The target is the cyclic nucleotide-binding/CBS domain-containing protein from Anaeromyxobacter.

Target sequence: MKVKVQELMTRAVWTCRADDPMSVAARVMWEHDIGAVPVLGADEKIVGIVTDRDLCMSAYFTGEPLAAIPVEHAMSKVVFTIEPAHTVGEAEQLMRSKRVRRLPVVDAGKLVGMITLGDLARAAHTHKAVAASDVNAAFAAVVEPRRAPEAAAA

Starting nanobody, numbered sequentially along the chain: QVQLVESGGGLVQAGDSLRLACAASGITISNYVMGWFRQAPGKEREYIARIYDIGGIKYYADSVKGRYTISRDNAKNTAYLQMNSLKPEDTANYYCAARRLYRIVGSGEPLTYWGQGTQVTVSS

Backbone model:
């Protein structure tokens, strides 16, 4: 497992700011066919992740249009990240242990990419260093139901 | 080379109006969130207005809401800030900013482009 995260990561990463309306995040998700958007603070460092589920549930809970709700109101502030020089095996292990499907890739405080469980699954068909069984183990961990629905990480 | 050039600042009396313009070159502003910041002497920089490309969505800081209007003219590649009912506390250096919603690794381009600023002074 010597394939590095930088070899598989998506380099064109769509972001929003914590004070953007959720409608901006929804547009990014729609236009670019993604389910999660990294959230940047005023210093352009990552401060959260917001998902399409977060948007949906925010509209439900508040009864407000997405344009009236800031992203920071529902974003996950606990963000597990990885570095470009880490191995894909390390990324897989982090996804499994933290039960997350997506890892922002950060280098020296800057967001430089995104790597997903889907990226690993696709790579298992083309790279000898990416084992399908390891990807399956990470997927099984991520989709396992939690006993109490108090901290869904993905 | 990307440049944002602010204009329209100056010395005015309380109650007056001013219109700031931010002319962009090297980018197409229709692909950006255009915004205005200000910094008064001895204070932190304040994000006072922004305009998104989708639906013409606009946001204002409470300090300027109802008095300021942000707009954009994509054909002229220019953003505007109409400032009405100006008060002495509006005295500040005003900066235009253009923000992208994405980053491409290795491009060397910043996420946000900044203008040099234009001074607005409101005397009582």
């Amino acid at each position: 497992m010597k394939v590095k995260v930088q070899e598989l990561m998506t380099r064109a990463v769509w972001t929003c700011r914590a004070d953007d309306p959720m409608s901006v995040a929804a547009r990014v998700m729609w236009e670019h066919d993604i389910g999660a958007v990294p959230v940047l603070g005023a210093d352009e460092k990552i401060v959260g992740i917001v998902t399409d589920r977060d948007l949906c549930m925010s509209a439900y809970f508040t009864g407000e249009p997405l344009a009236a709700i800031p992203v920071e109101h529902a974003m996950s502030k606990v963000v597990f990240t990885i570095e470009p020089a880490h191995t894909v095996g390390e990324a897989e292990q982090l996804m499994r242990s933290k039960r997350v499907r997506r890892l922002p890739v950060v280098d020296a405080g800057k967001l430089v990419g995104m790597i997903t469980l889907g990226d690993l699954a696709r790579a298992a068909h083309t790279h000898k260093a990416v084992a399908a069984s390891d990807v399956n183990a990470a997927f099984a961990a991520v989709v396992e139901p939690r006993r109490a629905p108090e901290a869904a990480a993905a | 080379q990307v440049q944002l050039v602010e204009s329209g600042g100056g010395l005015v009396q309380a109650g007056d109006s001013l219109r700031l313009a931010c002319a962009a070159s090297g980018i197409t502003i229709s692909n950006y969130v255009m915004g205005w910041f200000r910094q008064a002497p001895g204070k932190e920089r304040e994000y006072i207005a922004r305009i998104y490309d989708i639906g013409g969505i606009k946001y204002y800081a409470d300090s300027v809401k109802g008095r300021y209007t942000i707009s954009r003219d994509n054909a002229k590649n220019t953003a505007y800030l109409q400032m009405n009912s100006l008060k002495p506390e509006d005295t500040a250096n005003y900066y235009c900013a253009a923000r992208r919603l994405y980053r491409i690794v290795g491009s060397g381009e910043p996420l946000t482009y900044w203008g040099q600023g234009t001074q607005v002074t409101v005397s009582s």

The structures and binding effects described here were all computed; none was measured.

The first step placed methionine in place of Ile54, in CDR2, and histidine in place of Arg99, in CDR3. Predicted affinity fell sharply. In the template, Ile54 lay against the target's Arg27, while Arg99 formed a salt bridge with the target's Asp20 despite sitting near the like-charged Arg17. The variant's placement was too uncertain for its new contacts to be read. Weaker charge pairing with Asp20 may have contributed, since histidine is mostly neutral at ordinary pH, but the two mutations were not separated. The template was unchanged.

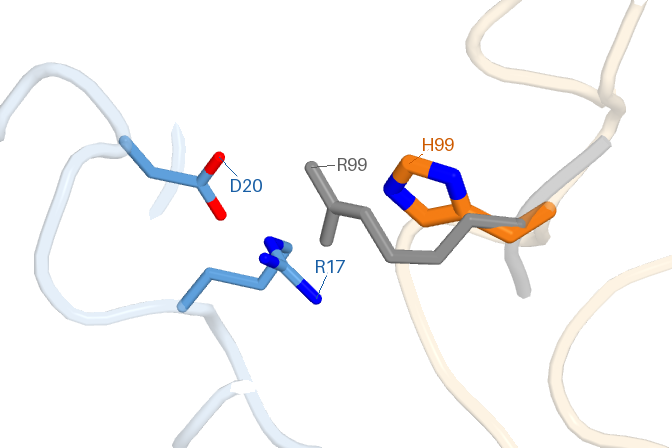
Close-up of histidine in place of Arg99, with the old side chain in gray, the new one in orange and the target's Arg17 and Asp20 in blue. Dashes in these pictures mark polar contacts in a single prediction; the description keeps to bonds found in a majority of the models.

The next step introduced two CDR3 mutations, leucine in place of Tyr102 and phenylalanine in place of Arg103. The modelled interface improved. Tyr102 had rested on the target's Trp14; Leu102 touched both Ala12 and Trp14. Arg103 had been close to the like-charged Lys110 of the target, whereas Phe103 lay against the target's Leu111 and kept the backbone pairing with Val13. Removing a positive charge from beside Lys110 probably helped, although the pair was tested together. Binder Val105 lost its contact with the target's Arg11. Both mutations entered the template.

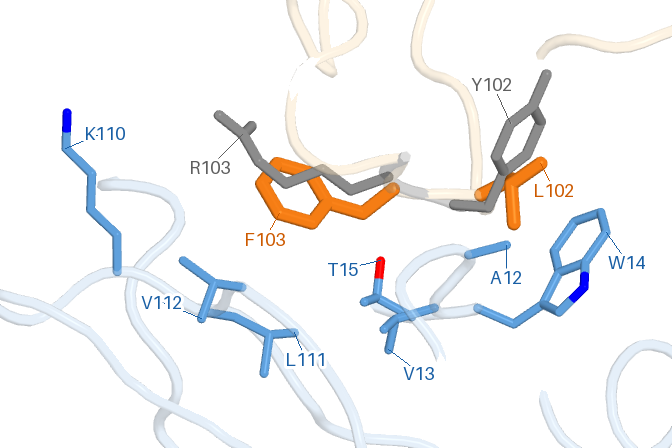
Close-up of phenylalanine in place of Arg103 and leucine in place of Tyr102, with the target's Ala12, Val13, Trp14, Thr15, Lys110, Leu111 and Val112.

Glutamate in place of Ile104, also in CDR3, was then tried alone. Predicted affinity was essentially unchanged. Both side chains met the target's Ala12, so the exchange of a greasy group for a charged one was apparently tolerated there. Elsewhere, binder Thr112 gained a hydrogen bond to the target's Glu44, and binder Leu101 lost its contact with Val24. The template kept Ile104.

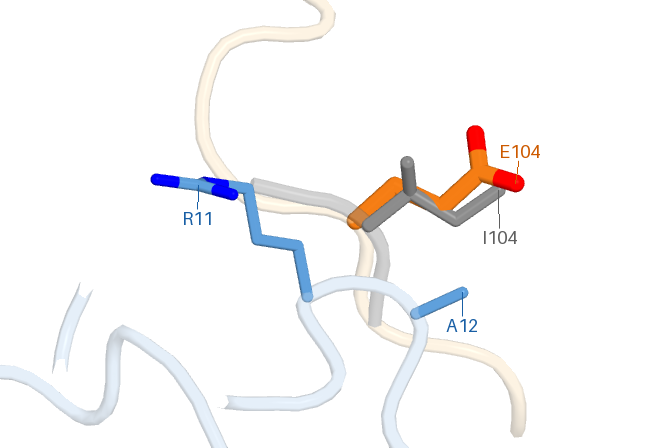
Close-up of glutamate in place of Ile104, with the target's Arg11 and Ala12.

The following step combined three CDR3 mutations: methionine in place of Leu101, glutamate in place of Ile104 and threonine in place of Gly106. This set was favored by the calculation. Met101 retained the contacts of Leu101 with the target's Trp14, Val24 and Val28, kept both backbone hydrogen bonds with Thr15, and added Cys16. Glu104 reached Arg11 as well as Ala12; opposite charges may have suited that position. Thr106, like Gly106, had no steady target contact. Phe103 moved from the target's Leu111 to Leu40 and Glu44, while the salt bridge from binder Asp53 to Arg27 disappeared. The gain belonged to the set, not to any one member, and all three mutations were carried forward.

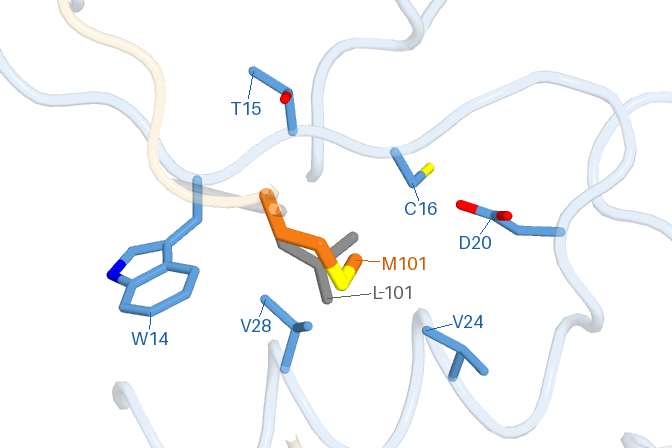
Close-up of methionine in place of Leu101, with the target's Trp14, Thr15, Cys16, Asp20, Val24 and Val28.

Two aromatic residues came next in CDR3: tryptophan in place of Phe103 and tyrosine in place of Leu111. The modelled interface deteriorated badly. Phe103 had lain against the target's Leu40 and Glu44, and binder Leu111 had made only marginal contact near Gly41, Ala42 and Glu44. No reliable placement was obtained for the variant. Added bulk may have been hard to accommodate, but the test could not say at which position. The template was retained.

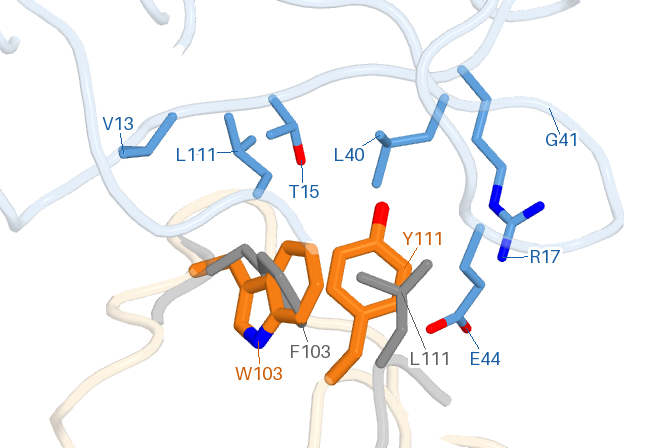
Close-up of tryptophan in place of Phe103 and tyrosine in place of Leu111, with the target's Val13, Thr15, Arg17, Leu40, Gly41, Glu44 and Leu111.

Alanine in place of Val105, in CDR3, was a single mutation. Predicted affinity rose. Val105 had touched the target's Val112; Ala105 touched both Val112 and Lys110. The smaller side chain may have allowed a closer fit against this strand. Ala105 joined the template.

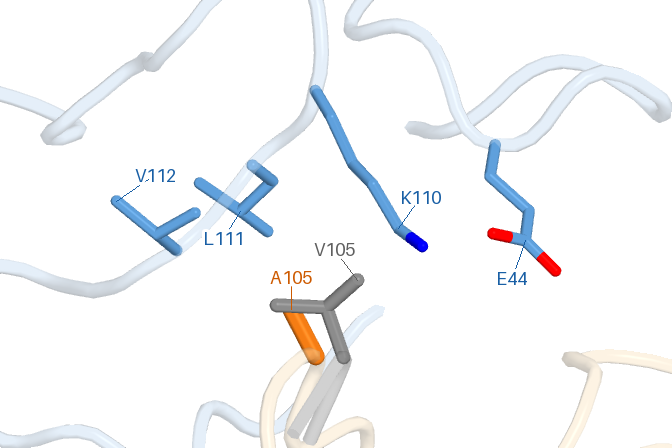
Close-up of alanine in place of Val105, with the target's Glu44, Lys110, Leu111 and Val112.

Tyrosine in place of Arg100, in CDR3, was disfavored by the calculation, and strongly. Arg100 had only grazed the target's Thr15, and Tyr100 had no steady contact at all. Phe103 gained contact with the target's Leu111. These small changes do not explain so large a predicted loss. Arg100 stayed in the template.

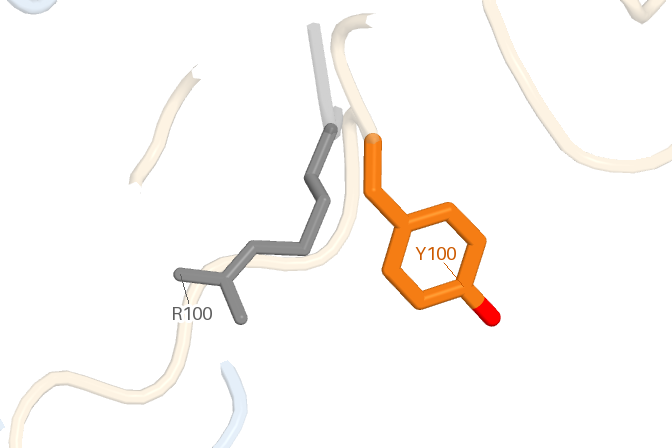
Close-up of tyrosine in place of Arg100, with no target residue close enough to be drawn.

In CDR2, methionine was placed in place of Tyr52. Predicted affinity was far lower. Tyr52 had made a hydrogen bond to the target's Asp20 and lain against Asp20, Pro21 and Val24; Met52 kept only Val24. Its side chain cannot replace the tyrosine hydroxyl as a hydrogen-bonding group, a likely part of the loss. A new salt bridge from Arg50 to Asp20, a backbone hydrogen bond from Ile54 to Arg27 and contact between binder Tyr59 and Pro21 did not compensate. The template kept Tyr52.

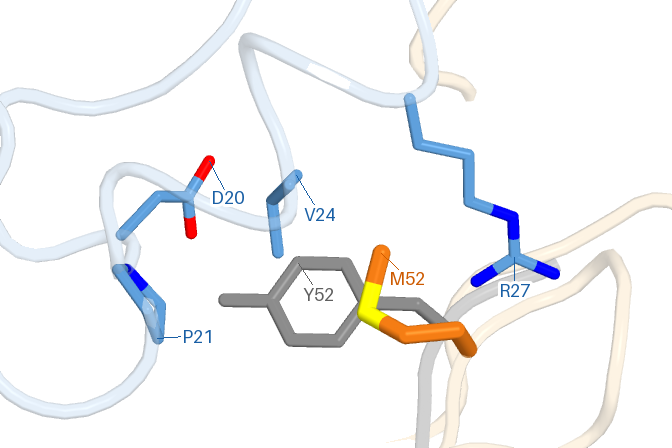
Close-up of methionine in place of Tyr52, with the target's Asp20, Pro21, Val24 and Arg27.

Three mutations followed together: aspartate in place of Gly55 in CDR2, and isoleucine in place of Glu104 and valine in place of Ala105 in CDR3. The modelled interface deteriorated severely. Ile104 lost the contact with the target's Arg11, Val105 lost that with Lys110, and Asp55 made no steady contact. Ile54 and Ile57 also lost their contacts with Val28 and Val24, respectively. Losing the negative charge near Arg11 may have mattered, but the three effects could not be separated. None of the mutations was kept.

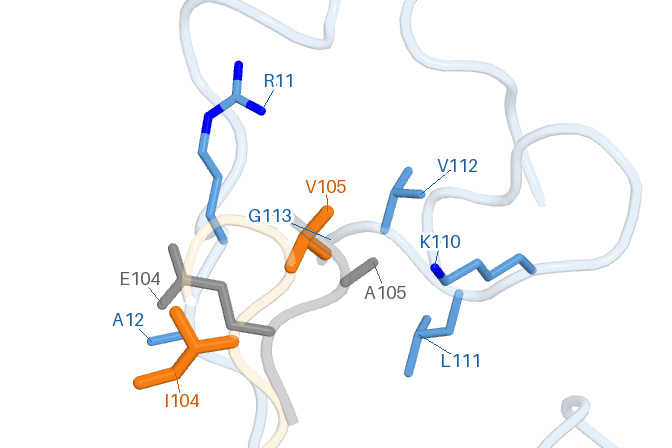
Close-up of valine in place of Ala105 and isoleucine in place of Glu104, with the target's Arg11, Ala12, Lys110, Leu111, Val112 and Gly113.

Position 52 was then tested with arginine in place of Tyr52. Again, predicted affinity fell sharply. The variant could not be placed reliably, so its contacts remain unknown. A positive charge near the target's Asp20 was evidently not enough in the model to replace tyrosine's combined polar and aromatic character. Tyr52 remained.

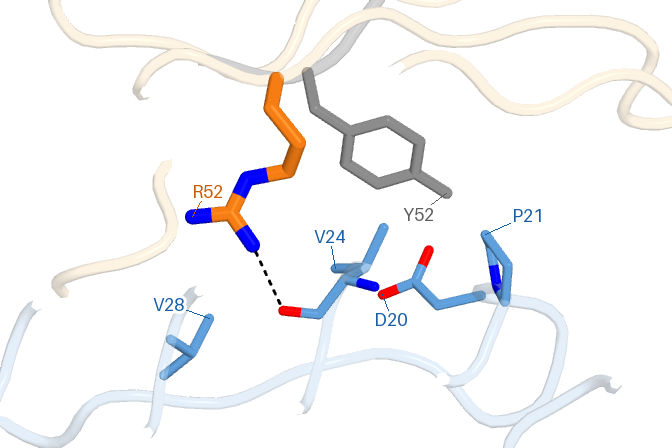
Close-up of arginine in place of Tyr52, with the target's Asp20, Pro21, Val24 and Val28.

Aspartate in place of Leu102, in CDR3, was strongly disfavored by the calculation. Leu102 had rested against the target's Ala12, Val13 and Trp14. The new pose was too uncertain to interpret, but a charged group was probably a poor match for these largely nonpolar neighbors. Leu102 was retained.

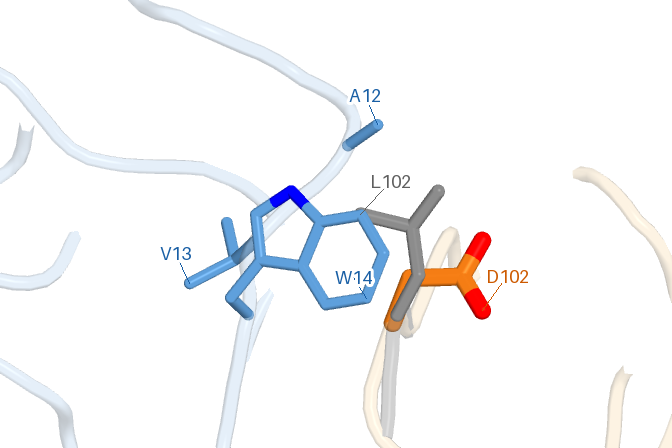
Close-up of aspartate in place of Leu102, with the target's Ala12, Val13 and Trp14.

The same position next received phenylalanine in place of Leu102. Predicted affinity was far lower than for the template. Phe102 kept Ala12 and Trp14 but lost Val13. Phe103 exchanged Leu40 and Glu44 for the target's Leu111, and Glu104 lost Arg11. The larger ring may have disturbed the neighboring contacts. Leu102 stayed in place.

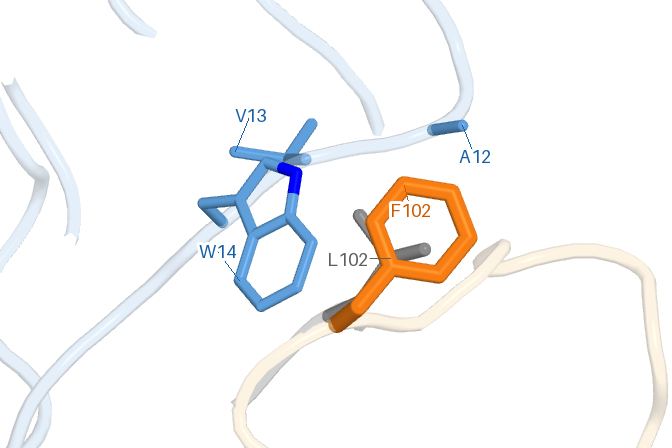
Close-up of phenylalanine in place of Leu102, with the target's Ala12, Val13 and Trp14.

Another triple set comprised asparagine in place of Arg50 in CDR2, with glutamine in place of Thr106 and isoleucine in place of Pro110 in CDR3. The modelled interface deteriorated greatly. Arg50 had made a salt bridge with the target's Asp19 and a side-chain hydrogen bond to its backbone; Thr106 and Pro110 had only slight contact with Arg11 and Glu44. With no dependable pose, the new contacts could not be read. Loss of the charge facing Asp19 is a plausible contributor, not an isolated cause. The template did not change.

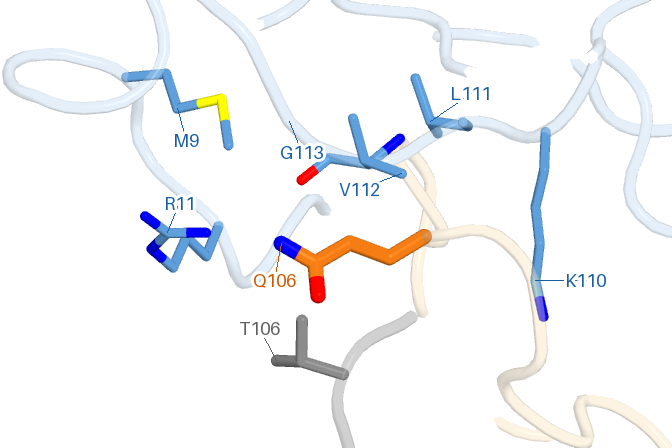
Close-up of glutamine in place of Thr106, with the variant laid onto the earlier design's pose and the target's Met9, Arg11, Lys110, Leu111, Val112 and Gly113.

Tyrosine in place of Leu102 restored the starting residue within the newer CDR3. Predicted affinity fell, though less severely than with phenylalanine. Tyr102 kept Ala12 and Trp14 but lost Val13, and Glu104 lost Arg11. Arg50 gained a salt bridge with Asp20, and Ile54 a backbone hydrogen bond to Arg27. The bulkier side chain again seemed a poorer fit than leucine, which was kept.

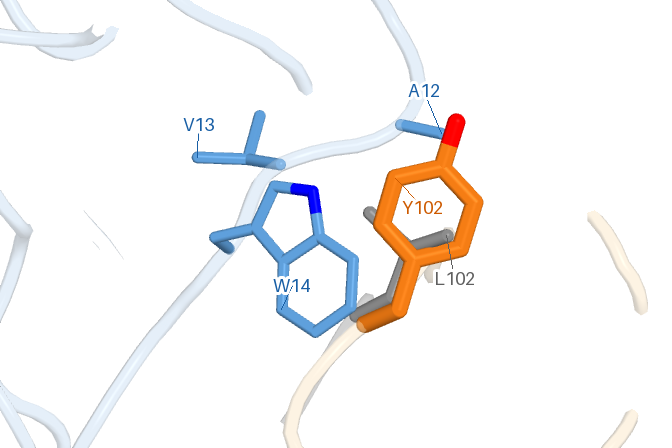
Close-up of tyrosine in place of Leu102, with the target's Ala12, Val13 and Trp14.

Isoleucine in place of Tyr52, in CDR2, was paired with lysine in place of Arg99, in CDR3. The pair was strongly disfavored by the calculation. Tyr52 had supplied the hydrogen bond to Asp20, and Arg99 a salt bridge to the same target residue. No trustworthy pose showed what replaced them. Isoleucine's lack of a polar group may have contributed; the effect of lysine could not be isolated. Neither mutation was carried forward.

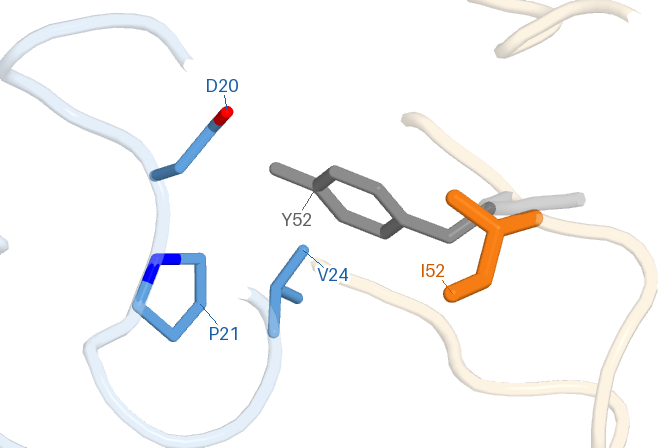
Close-up of isoleucine in place of Tyr52, with the variant laid onto the earlier design's pose and the target's Asp20, Pro21 and Val24.

The last step combined leucine in place of Ile54 in CDR2 with serine in place of Arg99 and phenylalanine in place of Leu102 in CDR3. Predicted affinity dropped steeply. Leu54 lost the target's Val28, Ser99 had no steady contact, and Phe102 lost Val13. Arg50 gained a salt bridge with Asp20 but also came near the like-charged Arg17. Phenylalanine at 102 had already been unfavorable alone, so it probably contributed here; the other two effects remain unresolved. The template stood.

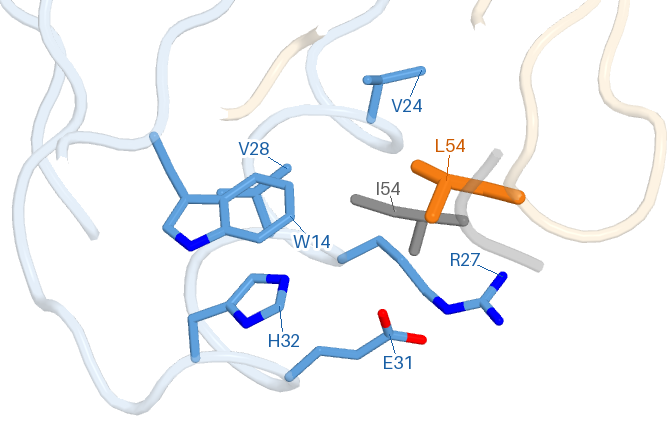
Close-up of leucine in place of Ile54, with the target's Trp14, Val24, Arg27, Val28, Glu31 and His32.

The best design overall was therefore the template set when alanine replaced Val105. It carries Met101, Leu102, Phe103, Glu104, Ala105 and Thr106, and its predicted affinity is far higher than that of the starting nanobody, with moderate confidence in the modelled interface.

Final sequence: QVQLVESGGGLVQAGDSLRLACAASGITISNYVMGWFRQAPGKEREYIARIYDIGGIKYYADSVKGRYTISRDNAKNTAYLQMNSLKPEDTANYYCAARRMLFEATSGEPLTYWGQGTQVTVSS

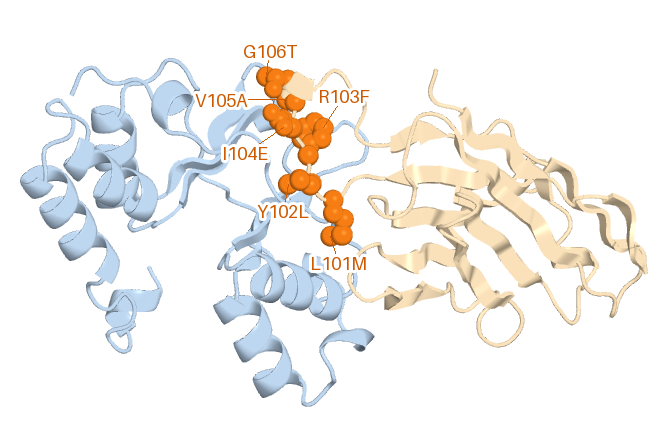
The whole final complex, with the target in pale blue, the binder in pale orange and the side chains that differ from the start shown as orange spheres.

For this target, the predictions favor a CDR3 that lies along residues 11 to 15 and reaches Lys110 and Val112, supported by CDR2 contacts around Asp19 to Val28. Binder position 52 favors tyrosine, which combines a polar group with an aromatic surface; methionine and arginine each failed alone in the calculations. Position 102 favors leucine against Ala12, Val13 and Trp14, over aspartate, phenylalanine or tyrosine. At 105, small alanine is preferred to valine. Arginine is also favored at 100, although the contacts do not show why.

Other preferences are less certain because mutations came together. Arginine at 50 and 99 is supported by salt bridges with Asp19 and Asp20, and every set that replaced either one fared far worse. Phenylalanine at 103 appears better suited than arginine near Lys110, while tryptophan was tested only alongside another change. Methionine at 101 and glutamate at 104 belong to a favorable set, but glutamate alone made no clear difference. The predictions advise against losing the polar contact at 52, placing a negative charge at 102 or adding bulk there.